A nanobody against bacterial holo-[acyl-carrier-protein] synthase

A loop tryptophan is the most distinctive residue of this site on bacterial holo-[acyl-carrier-protein] synthase. Around it lie helices bearing phenylalanines, valines and several charged side chains, with a strand at the edge. Nothing here is measured in a laboratory: the structures and the effect of every mutation are computed.

Target sequence: MPIGLGVDIITISRMRDVLETGGKVFMDKVFTPWEQQRAETHPDRVAYLAMTFAAKEAIFKTFGIGWETGVQFKEIEVRDGEHGEPIPVLTGRFAELASGRDVSRVLLSLSYDGDYAVAVATLSK

Starting nanobody: QVQLVESGGGLVQAGGSLRLSCAASGSISSILIMGWYRQAPGKERELVAAISSGGSTDYADSVKGRFTISRDNAKNTVYLQMNSLKPEDTAVYYCNFKFLRYSGGVSEFPDYWGKGTPVTVSS

Folding the sequences together gives this model.
């Protein structure tokens, strides 16, 4: 039984702009080393990063929390599953929050088309 | 609607120091990155230094070791300490804040720029 649902959309062009102007500082704020490396092997680097950002935002929204709670983007890492599906790995304070709410499963679905990247996340106990 | 106000520019002799500050006011949302850029006459605007909300920094090669960026989270203020100034540091210095904003459920990264503060380094 799902207990939370979140969705986020970002334009790929906006992600491209912030990657260009924010550079290393933006990359290190938002993406883990694994995600940064994985982006270099994806057919569309910027679309991959946009989808990954949207995934983290969608997960934030399922918990109903904001940045002021002290959790950070890099406490959510989006890995590849065995069949290419996105697998969220929660660490740090975010993992503590999930445990405190008896969250046993976080599911993700990602897609992009044209200039849009979208992520949907669900929580279940 | 965010307003950025720079201060601390001026005329200084080579080898001297200046400290720039930039304070944000208005509808402050989630700040991702604060930075300083400069533009000399006839040249393109270039990054000088940037700092993330988490404290990670980056510097242009030409200023490494001489300039230090820092922030005061409580005041939404970014600083640039400029030491060992050279005539080639002469430029108008601009602060820039990048925010994370949600509009209709869509994530955006709006940029806001200050009006600039001139710095002149005499030889």
């Amino acid at each position: 039984m799902p207990i939370g649902l979140g969705v986020d959309i970002i334009t790929i062009s906006r992600m491209r702009d912030v990657l260009e102007t924010g550079g290393k500082v933006f990359m290190d704020k938002v993406f883990t080393p694994w995600e940064q490396q994985r982006a270099e092997t994806h057919p569309d680097r910027v679309a991959y990063l946009a989808m990954t950002f949207a995934a983290k935002e969608a997960i934030f929204k399922t918990f109903g929390i904001g940045w002021e709670t002290g959790v950070q983007f890099k406490e959510i890492e989006v890995r590849d599953g065995e069949h290419g599906e996105p697998i969220p790995v929660l660490t740090g304070r975010f993992a503590e929050l999930a445990s405190g709410r008896d969250v046993s499963r976080v599911l993700l679905s990602l897609s992009y088309d044209g200039d849009y990247a979208v992520a949907v996340a669900t929580l279940s106990k | 609607q965010v307003q950025l106000v720079e201060s601390g520019g001026g005329l200084v002799q080579a080898g001297g120091s200046l400290r720039l500050s930039c304070a944000a006011s208005g509808s402050i949302s989630s700040i991702l990155i604060m930075g300083w850029y400069r533009q000399a006459p006839g040249k393109e605007r270039e990054l000088v230094a940037a700092i993330s909300s988490g404290g990670s920094t980056d510097y242009a090669d030409s200023v490494k070791g001489r300039f230090t960026i820092s922030r005061d989270n409580a005041k939404n203020t970014v600083y640039l300490q400029m030491n060992s100034l050279k005539p080639e540091d002469t430029a108008v210095y601009y602060c820039n804040f990048k925010f994370l904003r949600y509009s209709g459920g869509v994530s955006e990264f709006p940029d806001y720029w200050g009006k600039g503060t001139p710095v002149t380094v005499s030889s």

Numbering is sequential along each chain, with no antibody scheme. Each step mutates the template, meaning the best design so far, and is compared with it. Target residues are marked as such, and all others belong to the nanobody.

1. With Gly54 to Leu, association is predicted to be disfavored relative to the template. This CDR2 glycine only grazes target Lys29, and the variant cannot be placed with confidence. The loop may need the backbone freedom of glycine or lack room for a branched side chain.

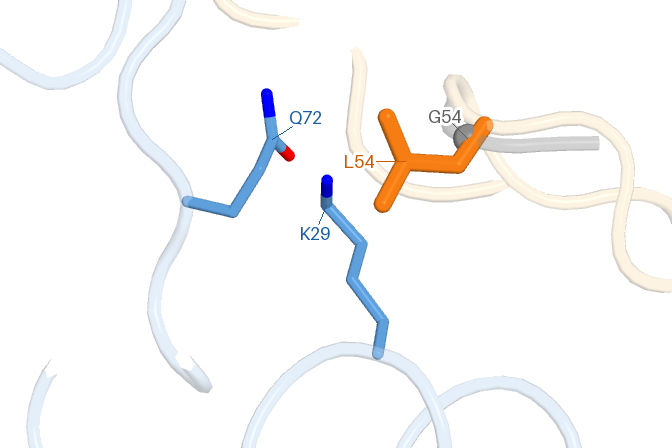
Gly54 to Leu near target Lys29 and Gln72, with the old side chain gray, the new one orange and target residues blue, as in all close-ups. In every panel, a dashed line is a polar contact in that particular model; the text goes by what most predictions agree on, which may be fewer bonds.

2. For Lys98 to Gln, the predicted change in binding is a decrease. The CDR3 lysine lies against target Thr21 and Gly22, while the glutamine variant has no reliable pose. Glutamine is shorter and uncharged, but the contacts do not show whether either difference matters.

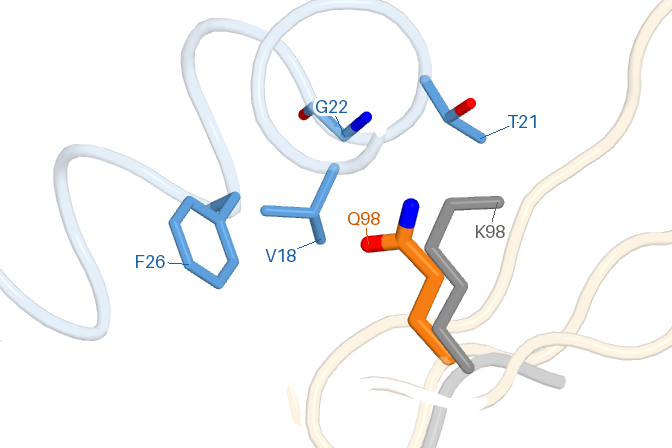
Lys98 to Gln beside target Val18, Thr21, Gly22 and Phe26.

3. Incorporating Ser30 to Val and Ile33 to Thr, both in CDR1, is expected to reduce affinity sharply. Ser30 only brushes target Trp67, whereas Ile33 covers target Gly22, Val25 and Phe26. The variant's position is uncertain. A smaller, polar threonine plausibly suits that nonpolar patch poorly, although neither mutation is tested alone.

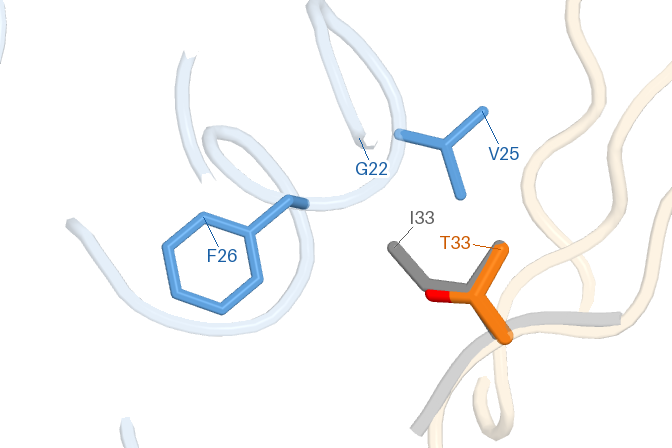
Ile33 to Thr, laid onto the earlier design's pose, with target Gly22, Val25 and Phe26.

4. Ser52 to Tyr is predicted to weaken binding greatly. The small CDR2 serine rests against target Lys29, and no convincing complex emerges with tyrosine. A rigid ring is probably too large for the space beside the target helix.

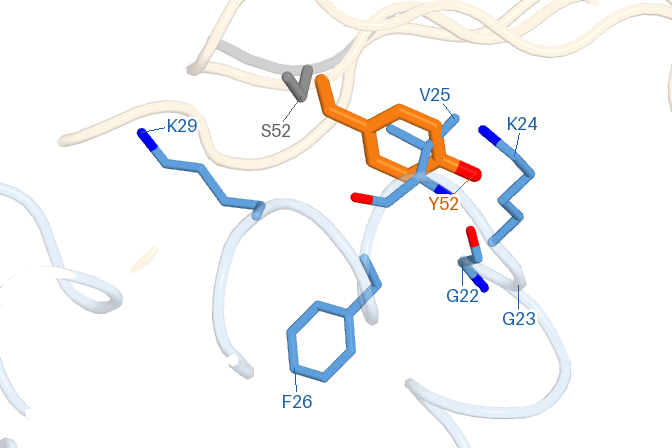
Ser52 to Tyr, laid onto the earlier design's pose, with target Gly22 through Phe26 and Lys29.

5. With Leu32 to Phe, predicted association is on par with the template. The CDR1 leucine packs against target Phe26 and Trp67. Phenylalanine keeps both and also reaches target Lys29, Val30 and Phe73, while Phe109 loses touch with target Arg14. This aromatic patch appears to accept either hydrophobic residue, and the template keeps leucine.

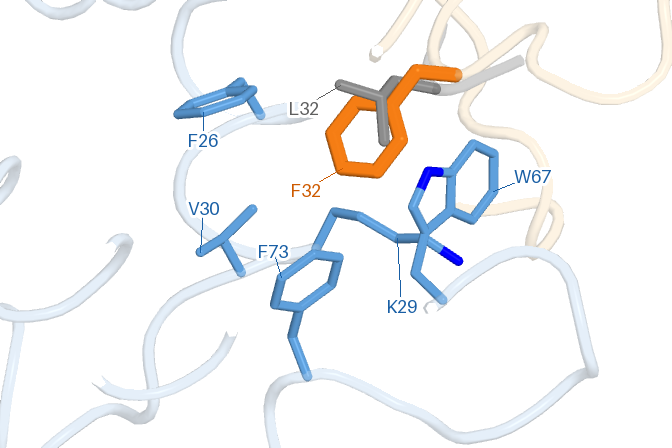
Leu32 to Phe among target Phe26, Lys29, Val30, Trp67 and Phe73.

6. For Val106 to Phe, the computed binding is about unchanged. The CDR3 valine skims target Ile9, Ile10 and Arg14, whereas the ring settles against target Ile9, Thr11 and Tyr116. That gain may be offset nearby, since Leu100 leaves target Phe73 and the Gly105 backbone loses its hydrogen bond to target Lys61. The mutation is not retained.

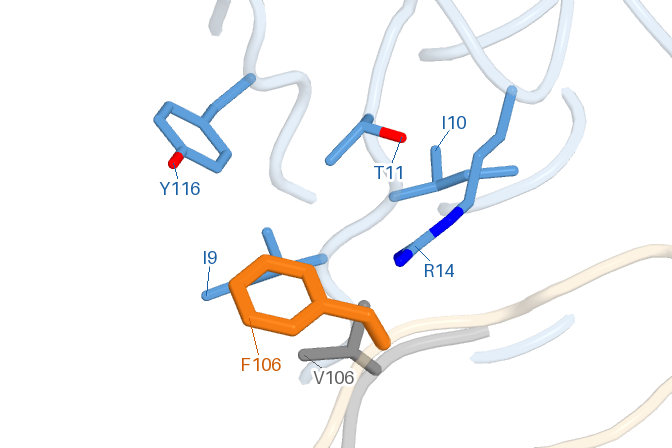
Val106 to Phe with target Ile9, Ile10, Thr11, Arg14 and Tyr116.

7. Incorporating Ser56 to Asp and Val106 to Gly is expected to boost affinity, and both enter the template. In CDR2, a serine at the fringe of target Lys24, Val25 and Asp28 becomes an aspartate pressed against that Asp28, despite their like charges. Gly106 only grazes target Ile9. The Ser107 backbone gains a hydrogen bond to target Arg14, but Ser107 loses its bonds to target Asp8 and Ile9, and Glu108 its salt bridge to target Arg14. These contacts do not readily explain the gain or assign it to either mutation.

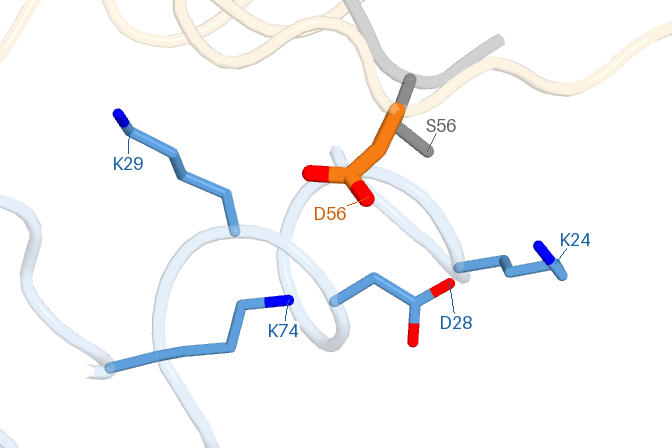
Ser56 to Asp with target Lys24, Asp28, Lys29 and Lys74.

8. Gly106 to Asn is predicted to strengthen binding and is carried forward. Like glycine, asparagine has only glancing contact with target Ile9, and it now brushes target Arg14 too. Elsewhere, Ser107 gains a hydrogen bond to target Glu57 and Leu32 meets target Lys29, while Lys98 leaves target Val18 and Glu108 leaves target Arg14. The benefit may be indirect, arising from how CDR3 sits.

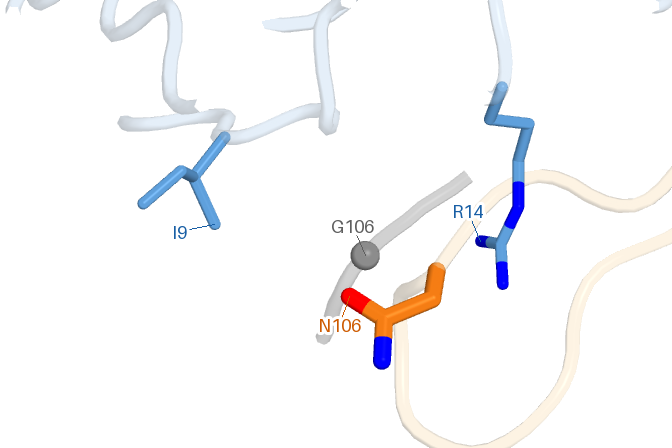
Gly106 to Asn near target Ile9 and Arg14.

9. With Ala50 to Leu, association is predicted to be strongly disfavored. The CDR2 alanine packs against target Val25, and the variant finds no dependable placement. Leucine is also nonpolar, so the likely problem is bulk where a methyl group already bridges the gap.

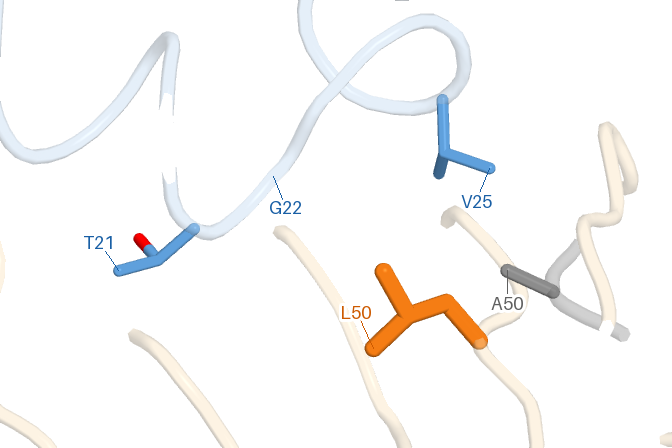
Ala50 to Leu facing target Thr21, Gly22 and Val25.

10. For Ser53 to Pro together with Asp56 to Ala, the predicted change in binding is a large decrease. Ser53 hydrogen-bonds to target Lys29 and Asp56 leans on target Asp28, but the variant's pose is unresolved. Proline removes the hydroxyl and constrains the CDR2 backbone, while alanine removes the carboxylate. Either could be responsible.

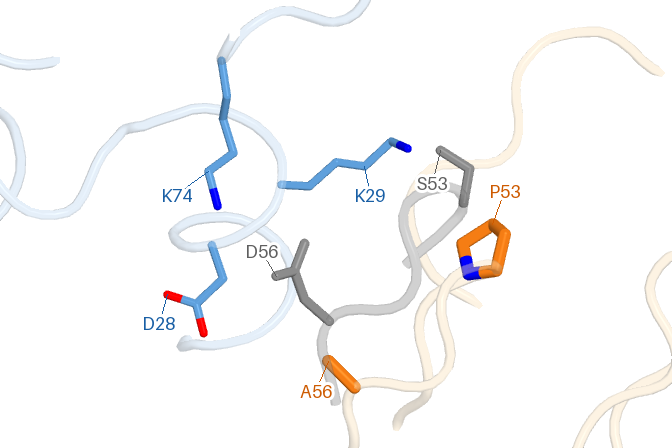
Ser53 to Pro and Asp56 to Ala with target Asp28, Lys29 and Lys74.

11. Incorporating Leu100 to Phe is expected to reduce affinity substantially. This CDR3 leucine nestles against target Phe53 and Phe73, and the variant cannot be docked reliably. Aromatic neighbors do not guarantee room for another ring, and leucine's smaller, more flexible shape probably fits better.

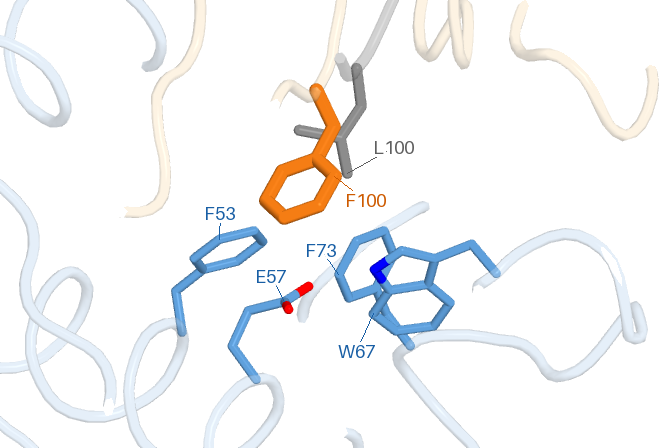
Leu100 to Phe among target Phe53, Glu57, Trp67 and Phe73.

12. Tyr102 to Phe is predicted to weaken binding markedly. The CDR3 tyrosine hydrogen-bonds to target Glu57 and packs against both it and target Trp67. No trustworthy pose remains with phenylalanine. Because only the hydroxyl is removed, its bond to the carboxylate is likely an important anchor.

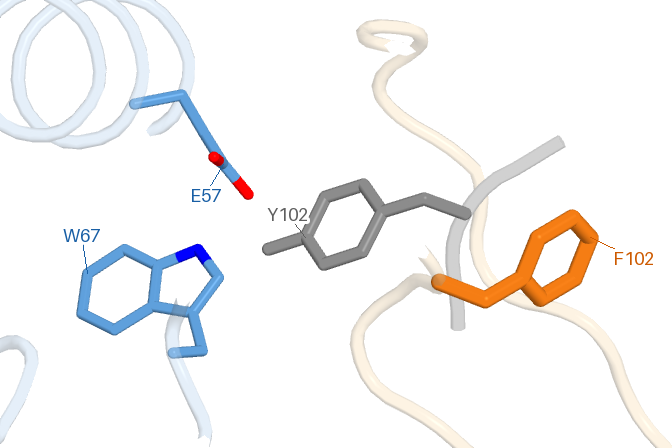
Tyr102 to Phe beside target Glu57 and Trp67.

13. With Ser52 to Asn, association is predicted to be strongly favored, and the variant becomes the template. Asparagine keeps the serine's contact with target Lys29, packs against target Val25 and hydrogen-bonds to that valine's backbone. Lys98 also regains target Val18. The amide seems long enough to reach the helix without the crowding inferred for tyrosine.

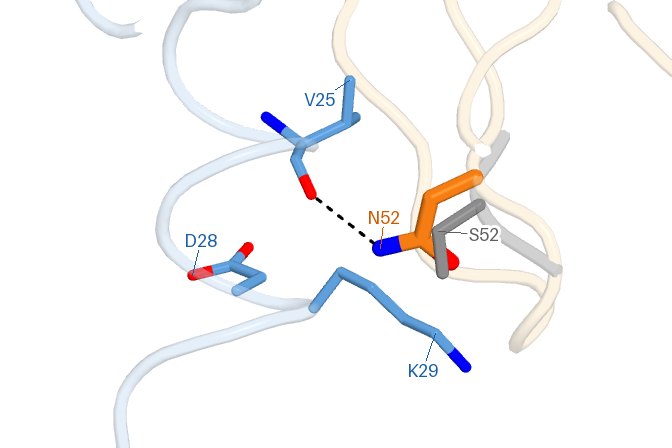
Ser52 to Asn with target Val25, Asp28 and Lys29.

14. For Phe109 to Leu, the computed binding falls steeply. The CDR3 ring packs against target Arg14, Val18, Phe26 and Phe53. Leucine keeps all but the arginine, to which its backbone hydrogen-bonds instead. Elsewhere, Leu32, Ile33 and Asp56 lose target Phe26, Gly22 and Asp28, respectively. New hydrogen bonds from Tyr102 to target Trp67 and from Ser107 to target Asp8 apparently do not compensate. The full ring may be needed to fill this hydrophobic pocket and seat the other loops.

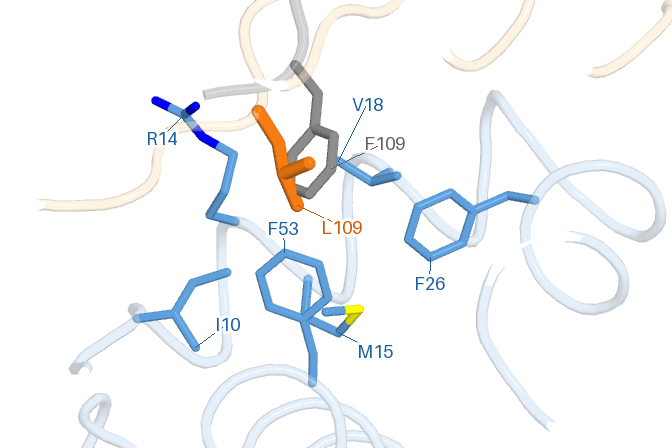
Phe109 to Leu among target Ile10, Arg14, Met15, Val18, Phe26 and Phe53.

15. Incorporating Asp56 to Ser, a return to the starting residue, is expected to reduce affinity greatly. The contact with target Asp28 disappears, serine finds no stable partner, the pose shifts and Leu32 leaves target Lys29. Aspartate therefore matters in this template, although its like-charged neighbor does not explain why. Attraction to the target's nearby lysines is possible, but no such contact is seen.

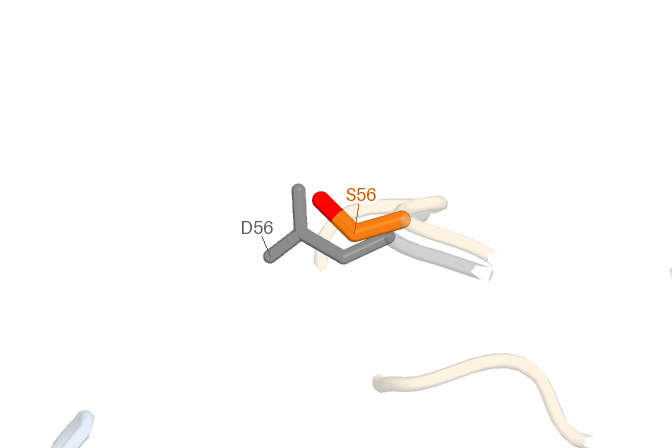
Asp56 to Ser, with the old binder laid onto the new pose and no target residue close enough to be drawn.

16. Lys98 to Ile is predicted to leave binding about unchanged, so lysine stays. By this stage the lysine packs against target Val18 and Thr21 and hydrogen-bonds to the threonine. Isoleucine keeps only the packing on target Thr21, while Phe109 gains target Ile10. The charge thus seems dispensable here, and nonpolar contact may suffice, which could explain why the more polar glutamine fares worse on the starting template.

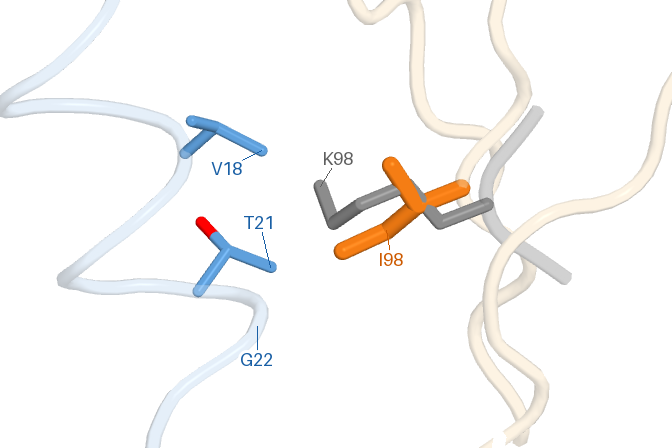
Lys98 to Ile beside target Val18, Thr21 and Gly22.

17. With Gly54 to Leu and Glu108 to Asp, association is predicted to be strongly disfavored. Gly54 still just touches target Lys29, Glu108 in CDR3 has no persistent partner, and the variant's placement is uncertain. Step 1 casts suspicion on the leucine, but this pair cannot separate the effects.

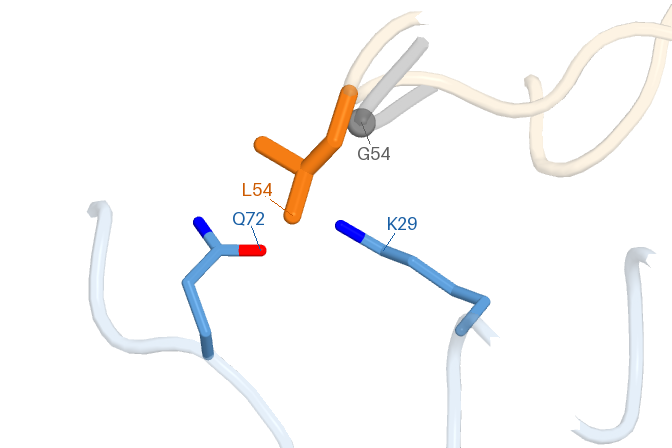
Gly54 to Leu, laid onto the earlier design's pose, with target Lys29 and Gln72.

18. For Gly54 to Leu alone, the predicted change in binding is a large decrease. The glycine's light touch on target Lys29 again gives way to an undefined pose. Leucine is therefore enough to account for step 17, and the effect of Asp108 stays unknown. A residue with little contact can still matter, probably through loop shape or clearance.

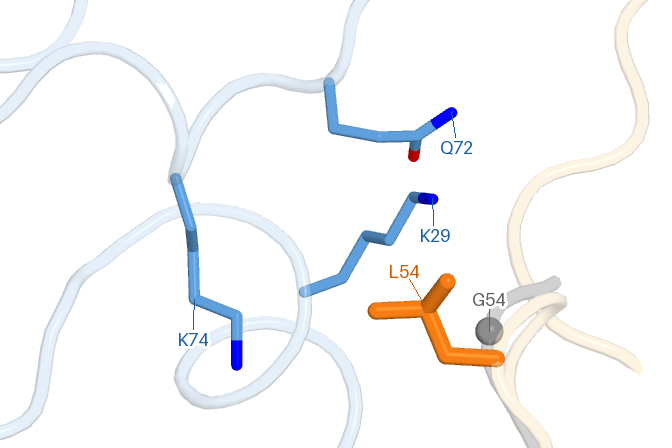
Gly54 to Leu, laid onto the earlier design's pose, with target Lys29, Gln72 and Lys74.

The best design is the one from step 13, which differs from the start by Ser52 to Asn, Ser56 to Asp and Val106 to Asn. It is predicted to bind far better than the starting nanobody, with a confidently modelled interface.

Final nanobody: QVQLVESGGGLVQAGGSLRLSCAASGSISSILIMGWYRQAPGKERELVAAINSGGDTDYADSVKGRFTISRDNAKNTVYLQMNSLKPEDTAVYYCNFKFLRYSGGNSEFPDYWGKGTPVTVSS

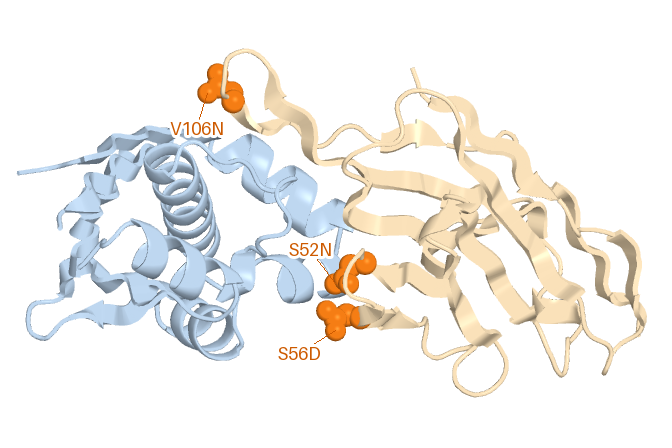
The final complex, with the target pale blue, the binder pale orange and side chains that differ from the start as orange spheres.

The predictions favor a closely fitted hydrophobic core: phenylalanine at nanobody position 109 against target Val18, Phe26 and Phe53, leucine at 100 by target Trp67 and Phe73, and leucine or phenylalanine at 32. Ile33 completes the cover over target Val25 and Phe26, though it is never varied alone. Around this core they favor the Tyr102 hydroxyl for target Glu57, Asn52 for the backbone of target Val25, and Asp56, with Ser53 hydrogen-bonding to target Lys29. Position 106 does best with asparagine despite little direct contact, and position 98 accepts lysine or isoleucine.

The predictions disfavor bulk at positions 50 and 54, a ring at 52 or 100, glutamine at 98, and trimming the side chains at 56, 102 or 109. On this target, fit and well-placed polar groups appear to count for more than added contact.